# Editing a minibinder against a bacterial thiamine-binding protein domain-containing protein

Target sequence, possibly a single domain of the protein: MKTIAQLTYIPLETHNPREKVQDLLEHLAQFDVQIEVGYLATTIIGHPDVVFEAIQELYKIMAVESSKFRFHVELLSPEAG

Starting minibinder, 89 residues: GLKVRIRVKGDETTATLRNGRAAVPVRARSNTVDVIVLDANGNELASGTATMESKYKEITIKAGNRTFRIKIWLLDDDPPYYSVLAILQ

Predicted complex (target, then binder):
């Protein structure tokens, strides 16, 4: 069973959002997930445990920087087998 | 390609830089993170140490004409879990 998550990071108080997005994408690449980077969002696909661990790690990184942000996570039901 | 080795009490991980970047998660028993920059053959080019007094720290490692920016996040604290990002500038 694979979980599909669409992720959007919206920094609200930063002057260098491109660097923050690059850092987050590099951290995401460590996880055993498929990554599809789009213009509006990044999609990750993988085992539920790994997808949620990735989401949690990204959130923790975002929160360490003490700036306001929005983090959208949309989950799609697993692919029918 | 160039490599980065992250050494902590209880663990050691090496990663190859891709496009001048590598992210390395490590689990540690202390607040000290050693960072070693290696050439493609595994020879040490330079090293640095970060003592984590906060949840985020940056250090710079210079190896000849190259400068590496090392970003370190403390993501959990029992036991410590660090995410380390090495960037060739």
């Amino acid at each position: 069973m694979k979980t599909i998550a669409q992720l959007t990071y919206i920094p609200l108080e930063t002057h260098n959002p491109r660097e923050k997005v690059q850092d987050l994408l590099e951290h995401l690449a460590q996880f055993d997930v498929q990554i599809e980077v789009g213009y509006l969002a990044t999609t990750i696909i993988g085992h539920p445990d790994v997808v949620f661990e990735a989401i949690q790690e990204l959130y923790k990184i975002m929160a360490v920087e003490s700036s306001k942000f929005r983090f959208h996570v949309e989950l799609l039901s697993p692919e029918a087998g | 390609g160039l490599k980065v080795r992250i050494r902590v009490k209880g663990d050691e991980t090496t990663a190859t830089l891709r496009n001048g970047r590598a992210a390395v998660p490590v689990r540690a028993r202390s607040n000290t993170v050693d960072v070693i920059v290696l050439d493609a053959n595994g020879n040490e080019l330079a090293s640095g140490t970060a003592t984590m007094e906060s949840k985020y720290k940056e250090i710079t490692i210079k190896a000849g004409n190259r400068t590496f920016r090392i970003k370190i996040w403390l993501l959990d604290d029992d036991p410590p879990y660090y995410s380390v990002l090495a960037i060739l500038q």

The site on the target was mostly helical and rich in acids, including E19, D23, E26 and E57, around a patch formed by H27, I61 and V64. The starting binder laid its strands across this surface. Its W73, L75 and L85 supplied hydrophobic packing, S83 and Y81 made hydrogen bonds, and R69, K71 and D76 formed salt bridges. All structures and binding changes here were computed from predicted interfaces, not measured.

## Step 1: P25T

P25T ranked about level with the start and was not kept. The binder's proline, in strand 3, had rested against target Q30, while threonine only grazed Q30 and E57. That proline contact seemed to matter little.

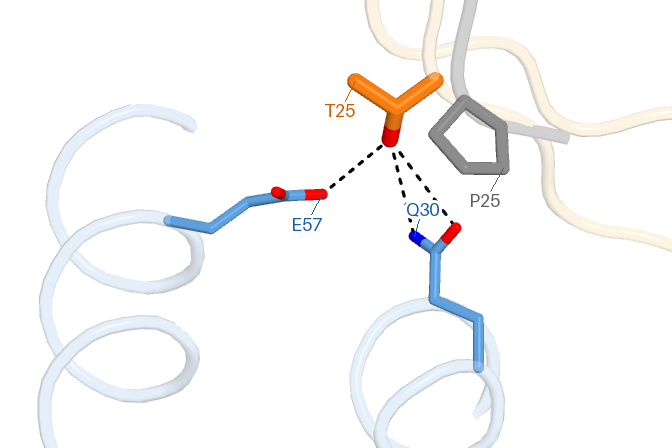
P25T near target Q30 and E57, with the old side chain gray, the new one orange and target residues blue. In every panel, a dashed line is a polar contact in that particular model; the text counts only contacts that most of the models share.

## Step 2: W73L+D76K

W73L+D76K came out far behind in the prediction. In strand 7, W73 had covered target D23, H27, I61 and V64, and D76 had paired with target K60. The variant could not be placed reliably. Either the lost ring or a lysine facing another lysine might have been responsible.

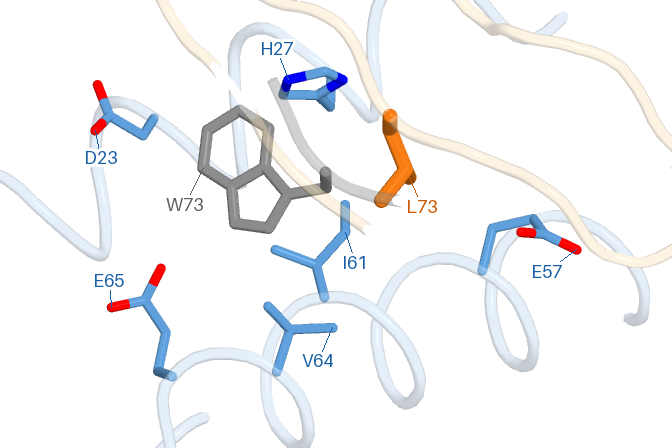
W73L with target D23, H27, E57, I61, V64 and E65.

## Step 3: R21K+L75D

The calculation strongly disfavored R21K+L75D and gave no dependable binding geometry. R21 had touched target E26, while L75 had nestled against E57, K60 and I61. Putting an acid in that packed spot beside E57 was plausibly costly, although the edits were not separated.

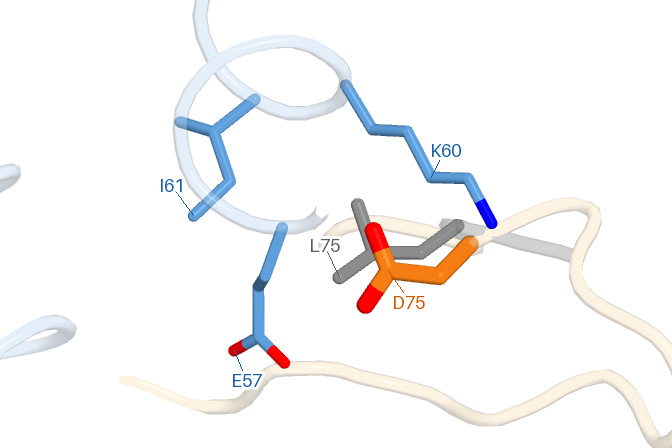
L75D laid onto the earlier design's pose, with target E57, K60 and I61.

## Step 4: L74M

With L74M, the ranking hardly moved, and the start remained the best design so far. Leucine and methionine alike only brushed target V64 from strand 7.

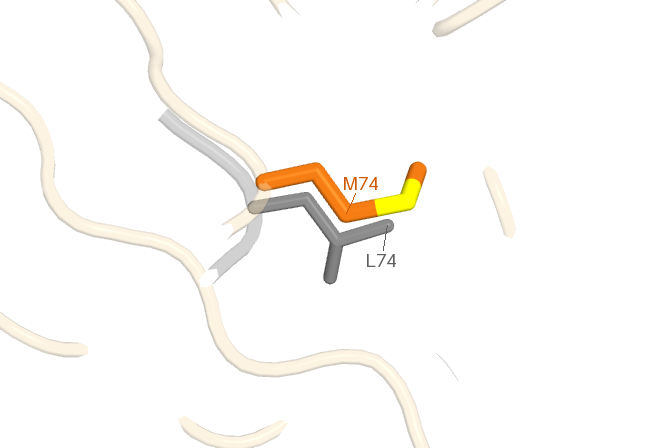
L74M, with no target residue close enough to draw.

## Step 5: P25R+W73Y

P25R+W73Y was a far better predicted binder and became the best design so far. Arginine kept proline's contact with target Q30, reached F31 and formed a salt bridge with E57. Tyrosine gave up tryptophan's contact with target D23 but still covered H27, I61 and V64, and added packing and a hydrogen bond to E65.

Elsewhere, binder R18 paired with target E26 and binder R21 hydrogen-bonded to Q22, while binder K71 lost its bridge to E19. A positive charge and an aromatic hydrogen-bond donor both suited this acidic surface, so neither edit could take sole credit.

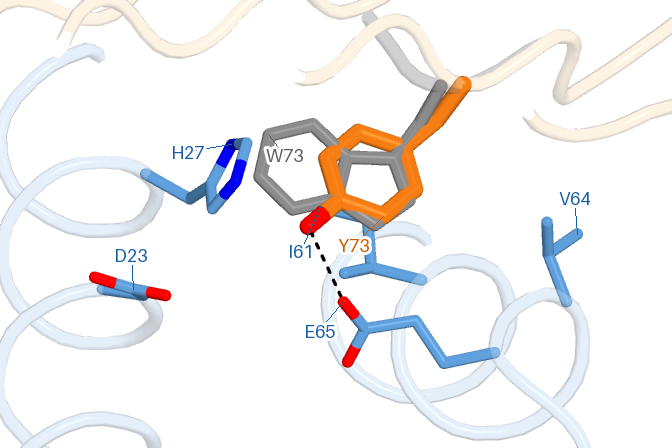
W73Y with target D23, H27, I61, V64 and E65.

## Step 6: A22Y

Added to that design, A22Y ranked worse. Both side chains only skimmed target E26, but the neighboring binder R21 lost its packing against Q22. The bulky ring may have disturbed this part of strand 3.

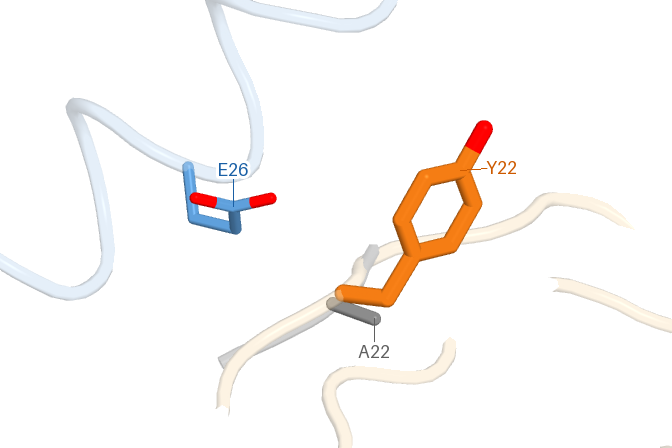
A22Y beside target E26.

## Step 7: S83P

S83P fell far behind in the prediction. The strand 8 serine had hydrogen-bonded to target H27, and the variant had no trustworthy placement. Proline lacks both the hydroxyl and a backbone NH, so it could have cost that bond and distorted the strand.

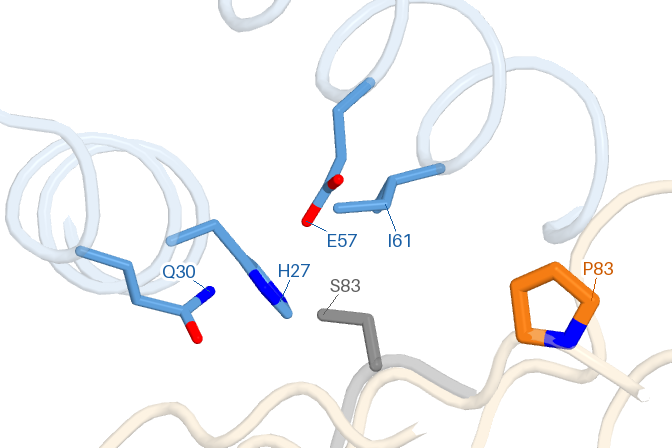
S83P laid onto the earlier design's pose, with target H27, Q30, E57 and I61.

## Step 8: Y73N+L85N

Y73N+L85N was a much poorer predicted binder. Y73 had lain across target H27, I61, V64 and E65, and L85 against D23 and E26. With two short, polar asparagines, the complex became uncertain, probably because too much packing surface had gone.

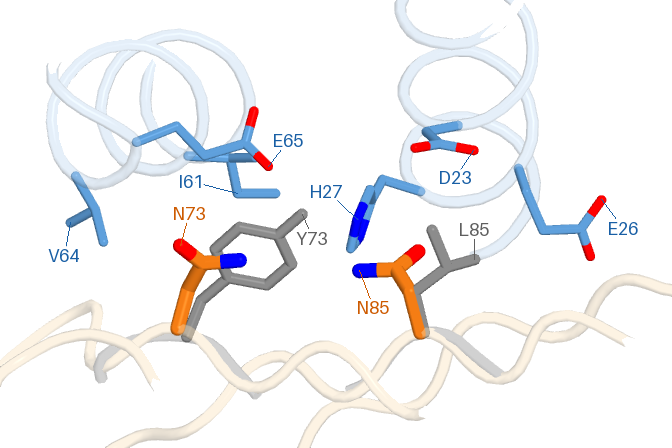
Y73N+L85N laid onto the earlier design's pose, with target D23, E26, H27, I61, V64 and E65.

## Step 9: T13V

T13V left the ranking essentially unchanged and was set aside. Neither residue, out on strand 2, made lasting contact with the target.

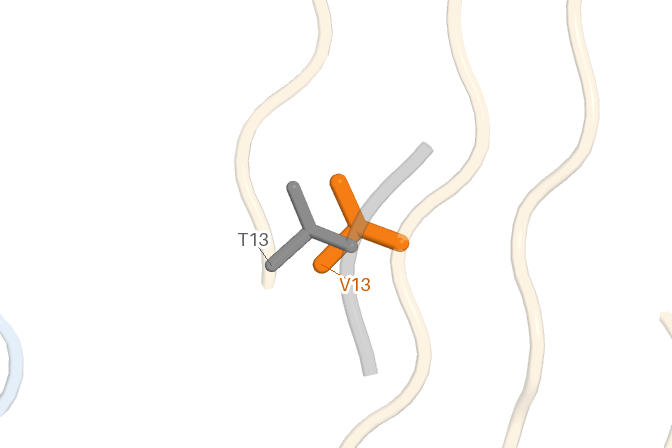
T13V, with no target residue near enough to show.

## Step 10: V24G

V24G came out ahead in the prediction and was carried forward. Glycine, like valine, scarcely met target Q30, and the gains lay elsewhere. Binder R21 packed against target D23, L75 made a backbone hydrogen bond to target K60, and S83 added a hydrogen bond to target E57. Removing the branched side chain may have let strand 3 and its sheet settle differently.

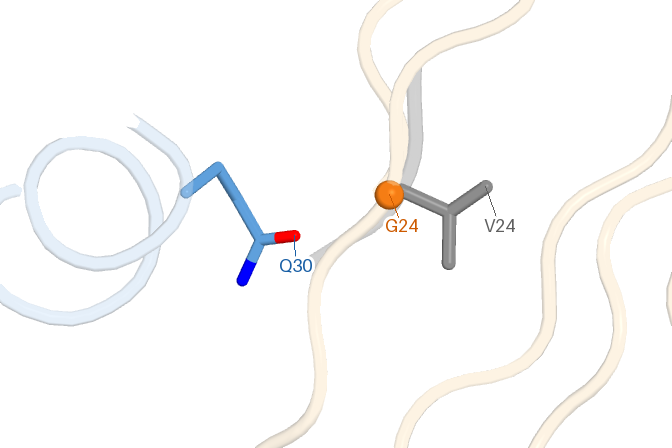
V24G near target Q30.

## Step 11: R25K+L85F

R25K+L85F roughly tied with the best design so far and was not adopted. By then, R25 bridged to target E53, packed against Q30 and F31, and hydrogen-bonded to the Q30 backbone. Lysine instead bridged to E57 and lay against H27 and Q30. F85 kept leucine's target partners, D23, E26 and H27. Other contacts shifted both ways, consistent with these conservative swaps balancing out.

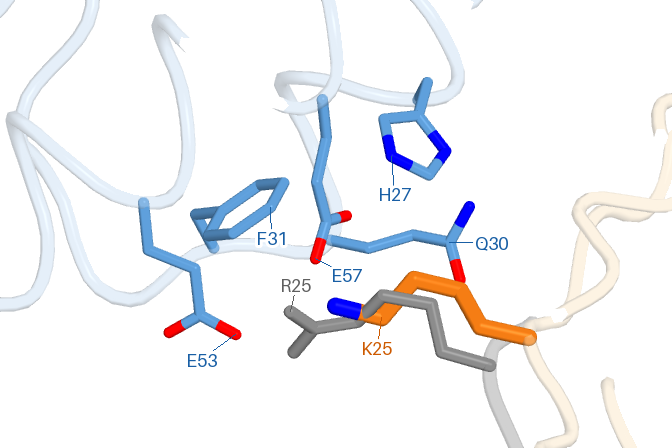
R25K with target H27, Q30, F31, E53 and E57.

## Step 12: G24Y

G24Y was disfavored by the calculation. Where glycine had grazed target Q30, tyrosine found no steady partner. Binder R25 gained packing against target E57 but lost its bond to the Q30 backbone, and L75 lost its backbone bond to target K60. Position 24 again seemed to act indirectly, with small size preferred.

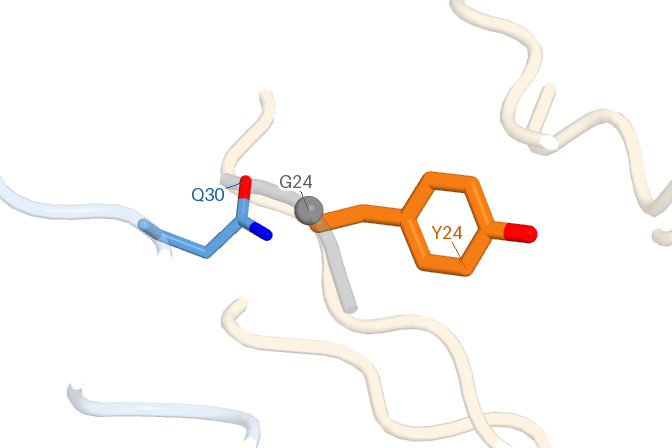
G24Y near target Q30.

## Step 13: R21Y

R21Y ranked worse. Arginine had stretched along target Q22, D23 and E26, hydrogen-bonding to Q22 and forming a salt bridge with D23. Tyrosine kept only the E26 contact, and binder A23 and R25 lost their hydrogen bonds to target Q30. New salt bridges to target E19 and K60 apparently did not compensate.

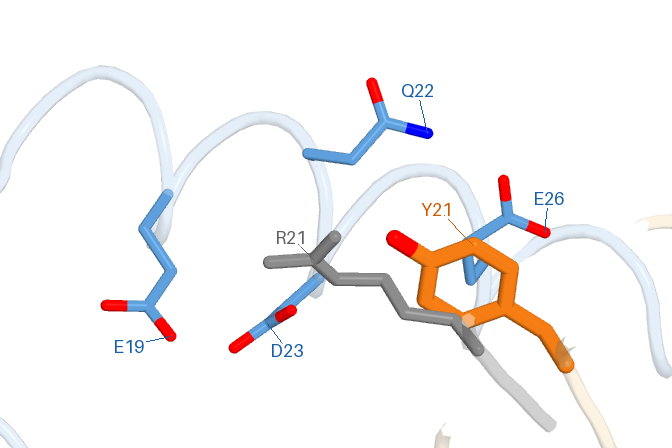
R21Y with target E19, Q22, D23 and E26.

## Step 14: I6F+A22E

The prediction put I6F+A22E far behind. Position 6, in strand 1, had no stable target contact before or after. At position 22, glutamate brought a negative charge close to target E26, which alanine had only brushed, and strand 3 lost its hydrogen bonds to Q30. Repulsion was a likely contributor, though an effect of I6F on the fold could not be excluded.

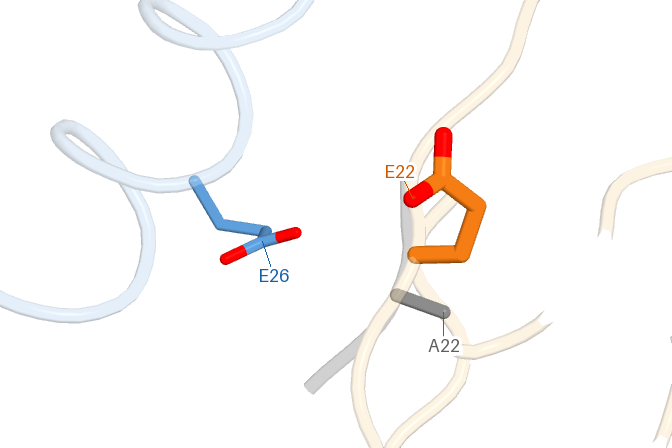
A22E beside target E26.

## Step 15: R25M+V84A

R25M+V84A made a poorer predicted binder. Methionine packed against target Q30, F31 and E57 but could not replace arginine's salt bridge or hydrogen bond. Position 84 hardly reached target H27 either way, yet its binder neighbors Y81 and S83 lost their hydrogen bonds to E57. Either the missing charge or a change in strand 8 could have mattered.

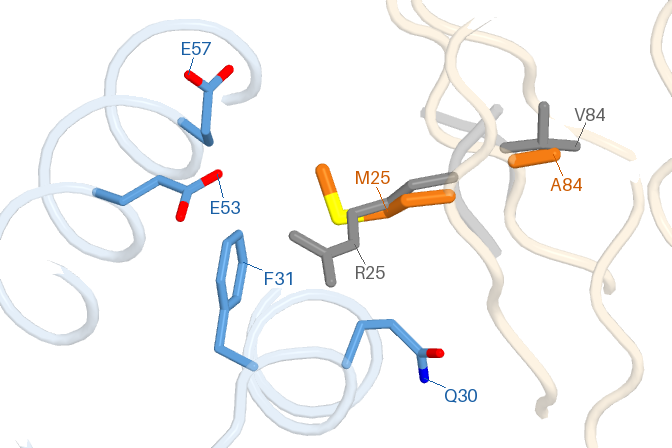
R25M+V84A with target Q30, F31, E53 and E57.

## Step 16: A22D

A22D on its own ranked far worse. Aspartate gained a hydrogen bond to target Q30 but sat near the like-charged E26, and binder R21 lost its hydrogen bond to Q22 and its packing against D23. This supported repulsion as an explanation for the acids. Together with the tyrosine result, it suggested that position 22 should be small and uncharged.

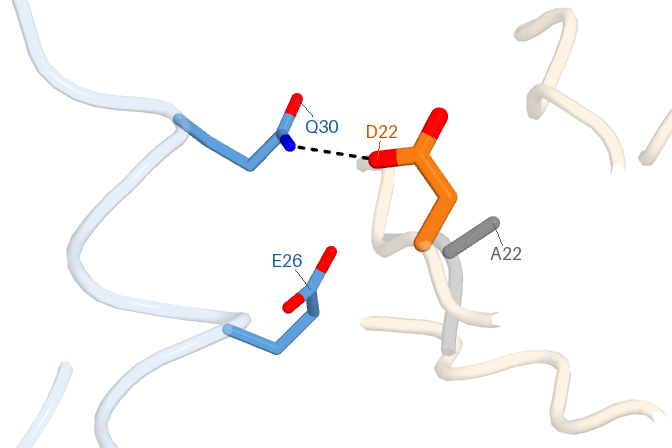
A22D with target E26 and Q30.

## Step 17: S83N

S83N was heavily disfavored by the calculation. Asparagine hydrogen-bonded to target H27 and E57 just as serine had, while binder A23 lost its backbone bond to Q30. The contacts did not explain so large a drop; perhaps the larger side chain fitted poorly.

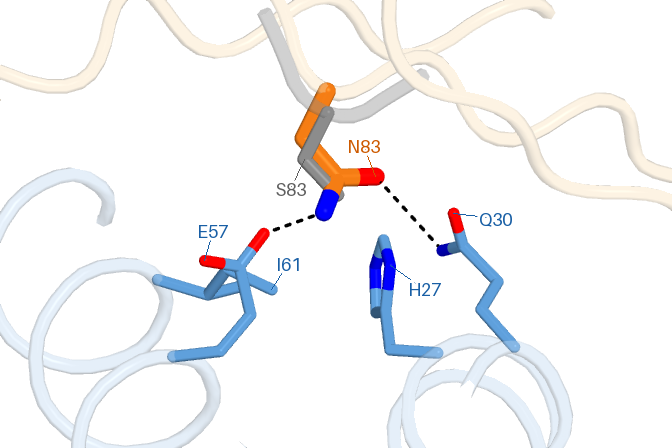
S83N with target H27, Q30, E57 and I61.

## The design with V24G+P25R+W73Y

The best design overall came from step 10 and ranked far better than the start.

Final sequence: GLKVRIRVKGDETTATLRNGRAAGRVRARSNTVDVIVLDANGNELASGTATMESKYKEITIKAGNRTFRIKIYLLDDDPPYYSVLAILQ

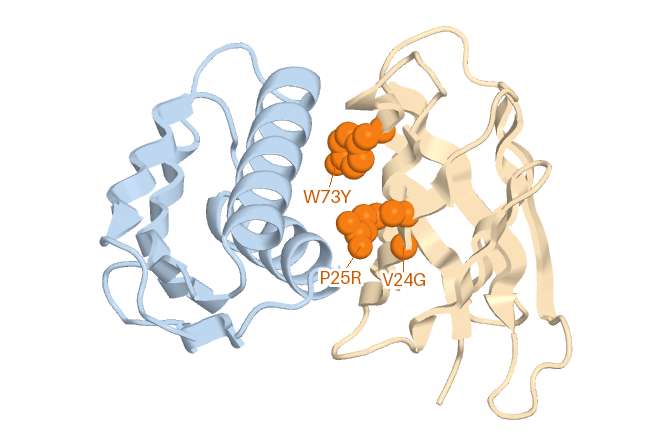
The final complex, with the target pale blue, the binder pale orange and side chains that differ from the start as orange spheres.

## What this target wanted from a binder

The predictions favored a packed center ringed by positive charges and hydrogen-bond donors. At the center, binder Y73 offered an aromatic ring to target H27, I61 and V64 and a hydrogen bond to E65. Hydrophobic side chains at binder positions 75 and 85 completed the packing. Variants with smaller or charged replacements in this group fared very poorly, though each carried two edits. Position 83 favored serine, bonded to target H27 and E57, over both proline and asparagine.

Along strand 3, the predictions favored arginine at 21 and a long, positive side chain at 25, facing target D23 and E53 or E57 respectively. Between them, they preferred alanine at 22 and glycine at 24. The things to avoid there were bulky rings at 21, 22 or 24 and, above all, an acid at 22 beside target E26.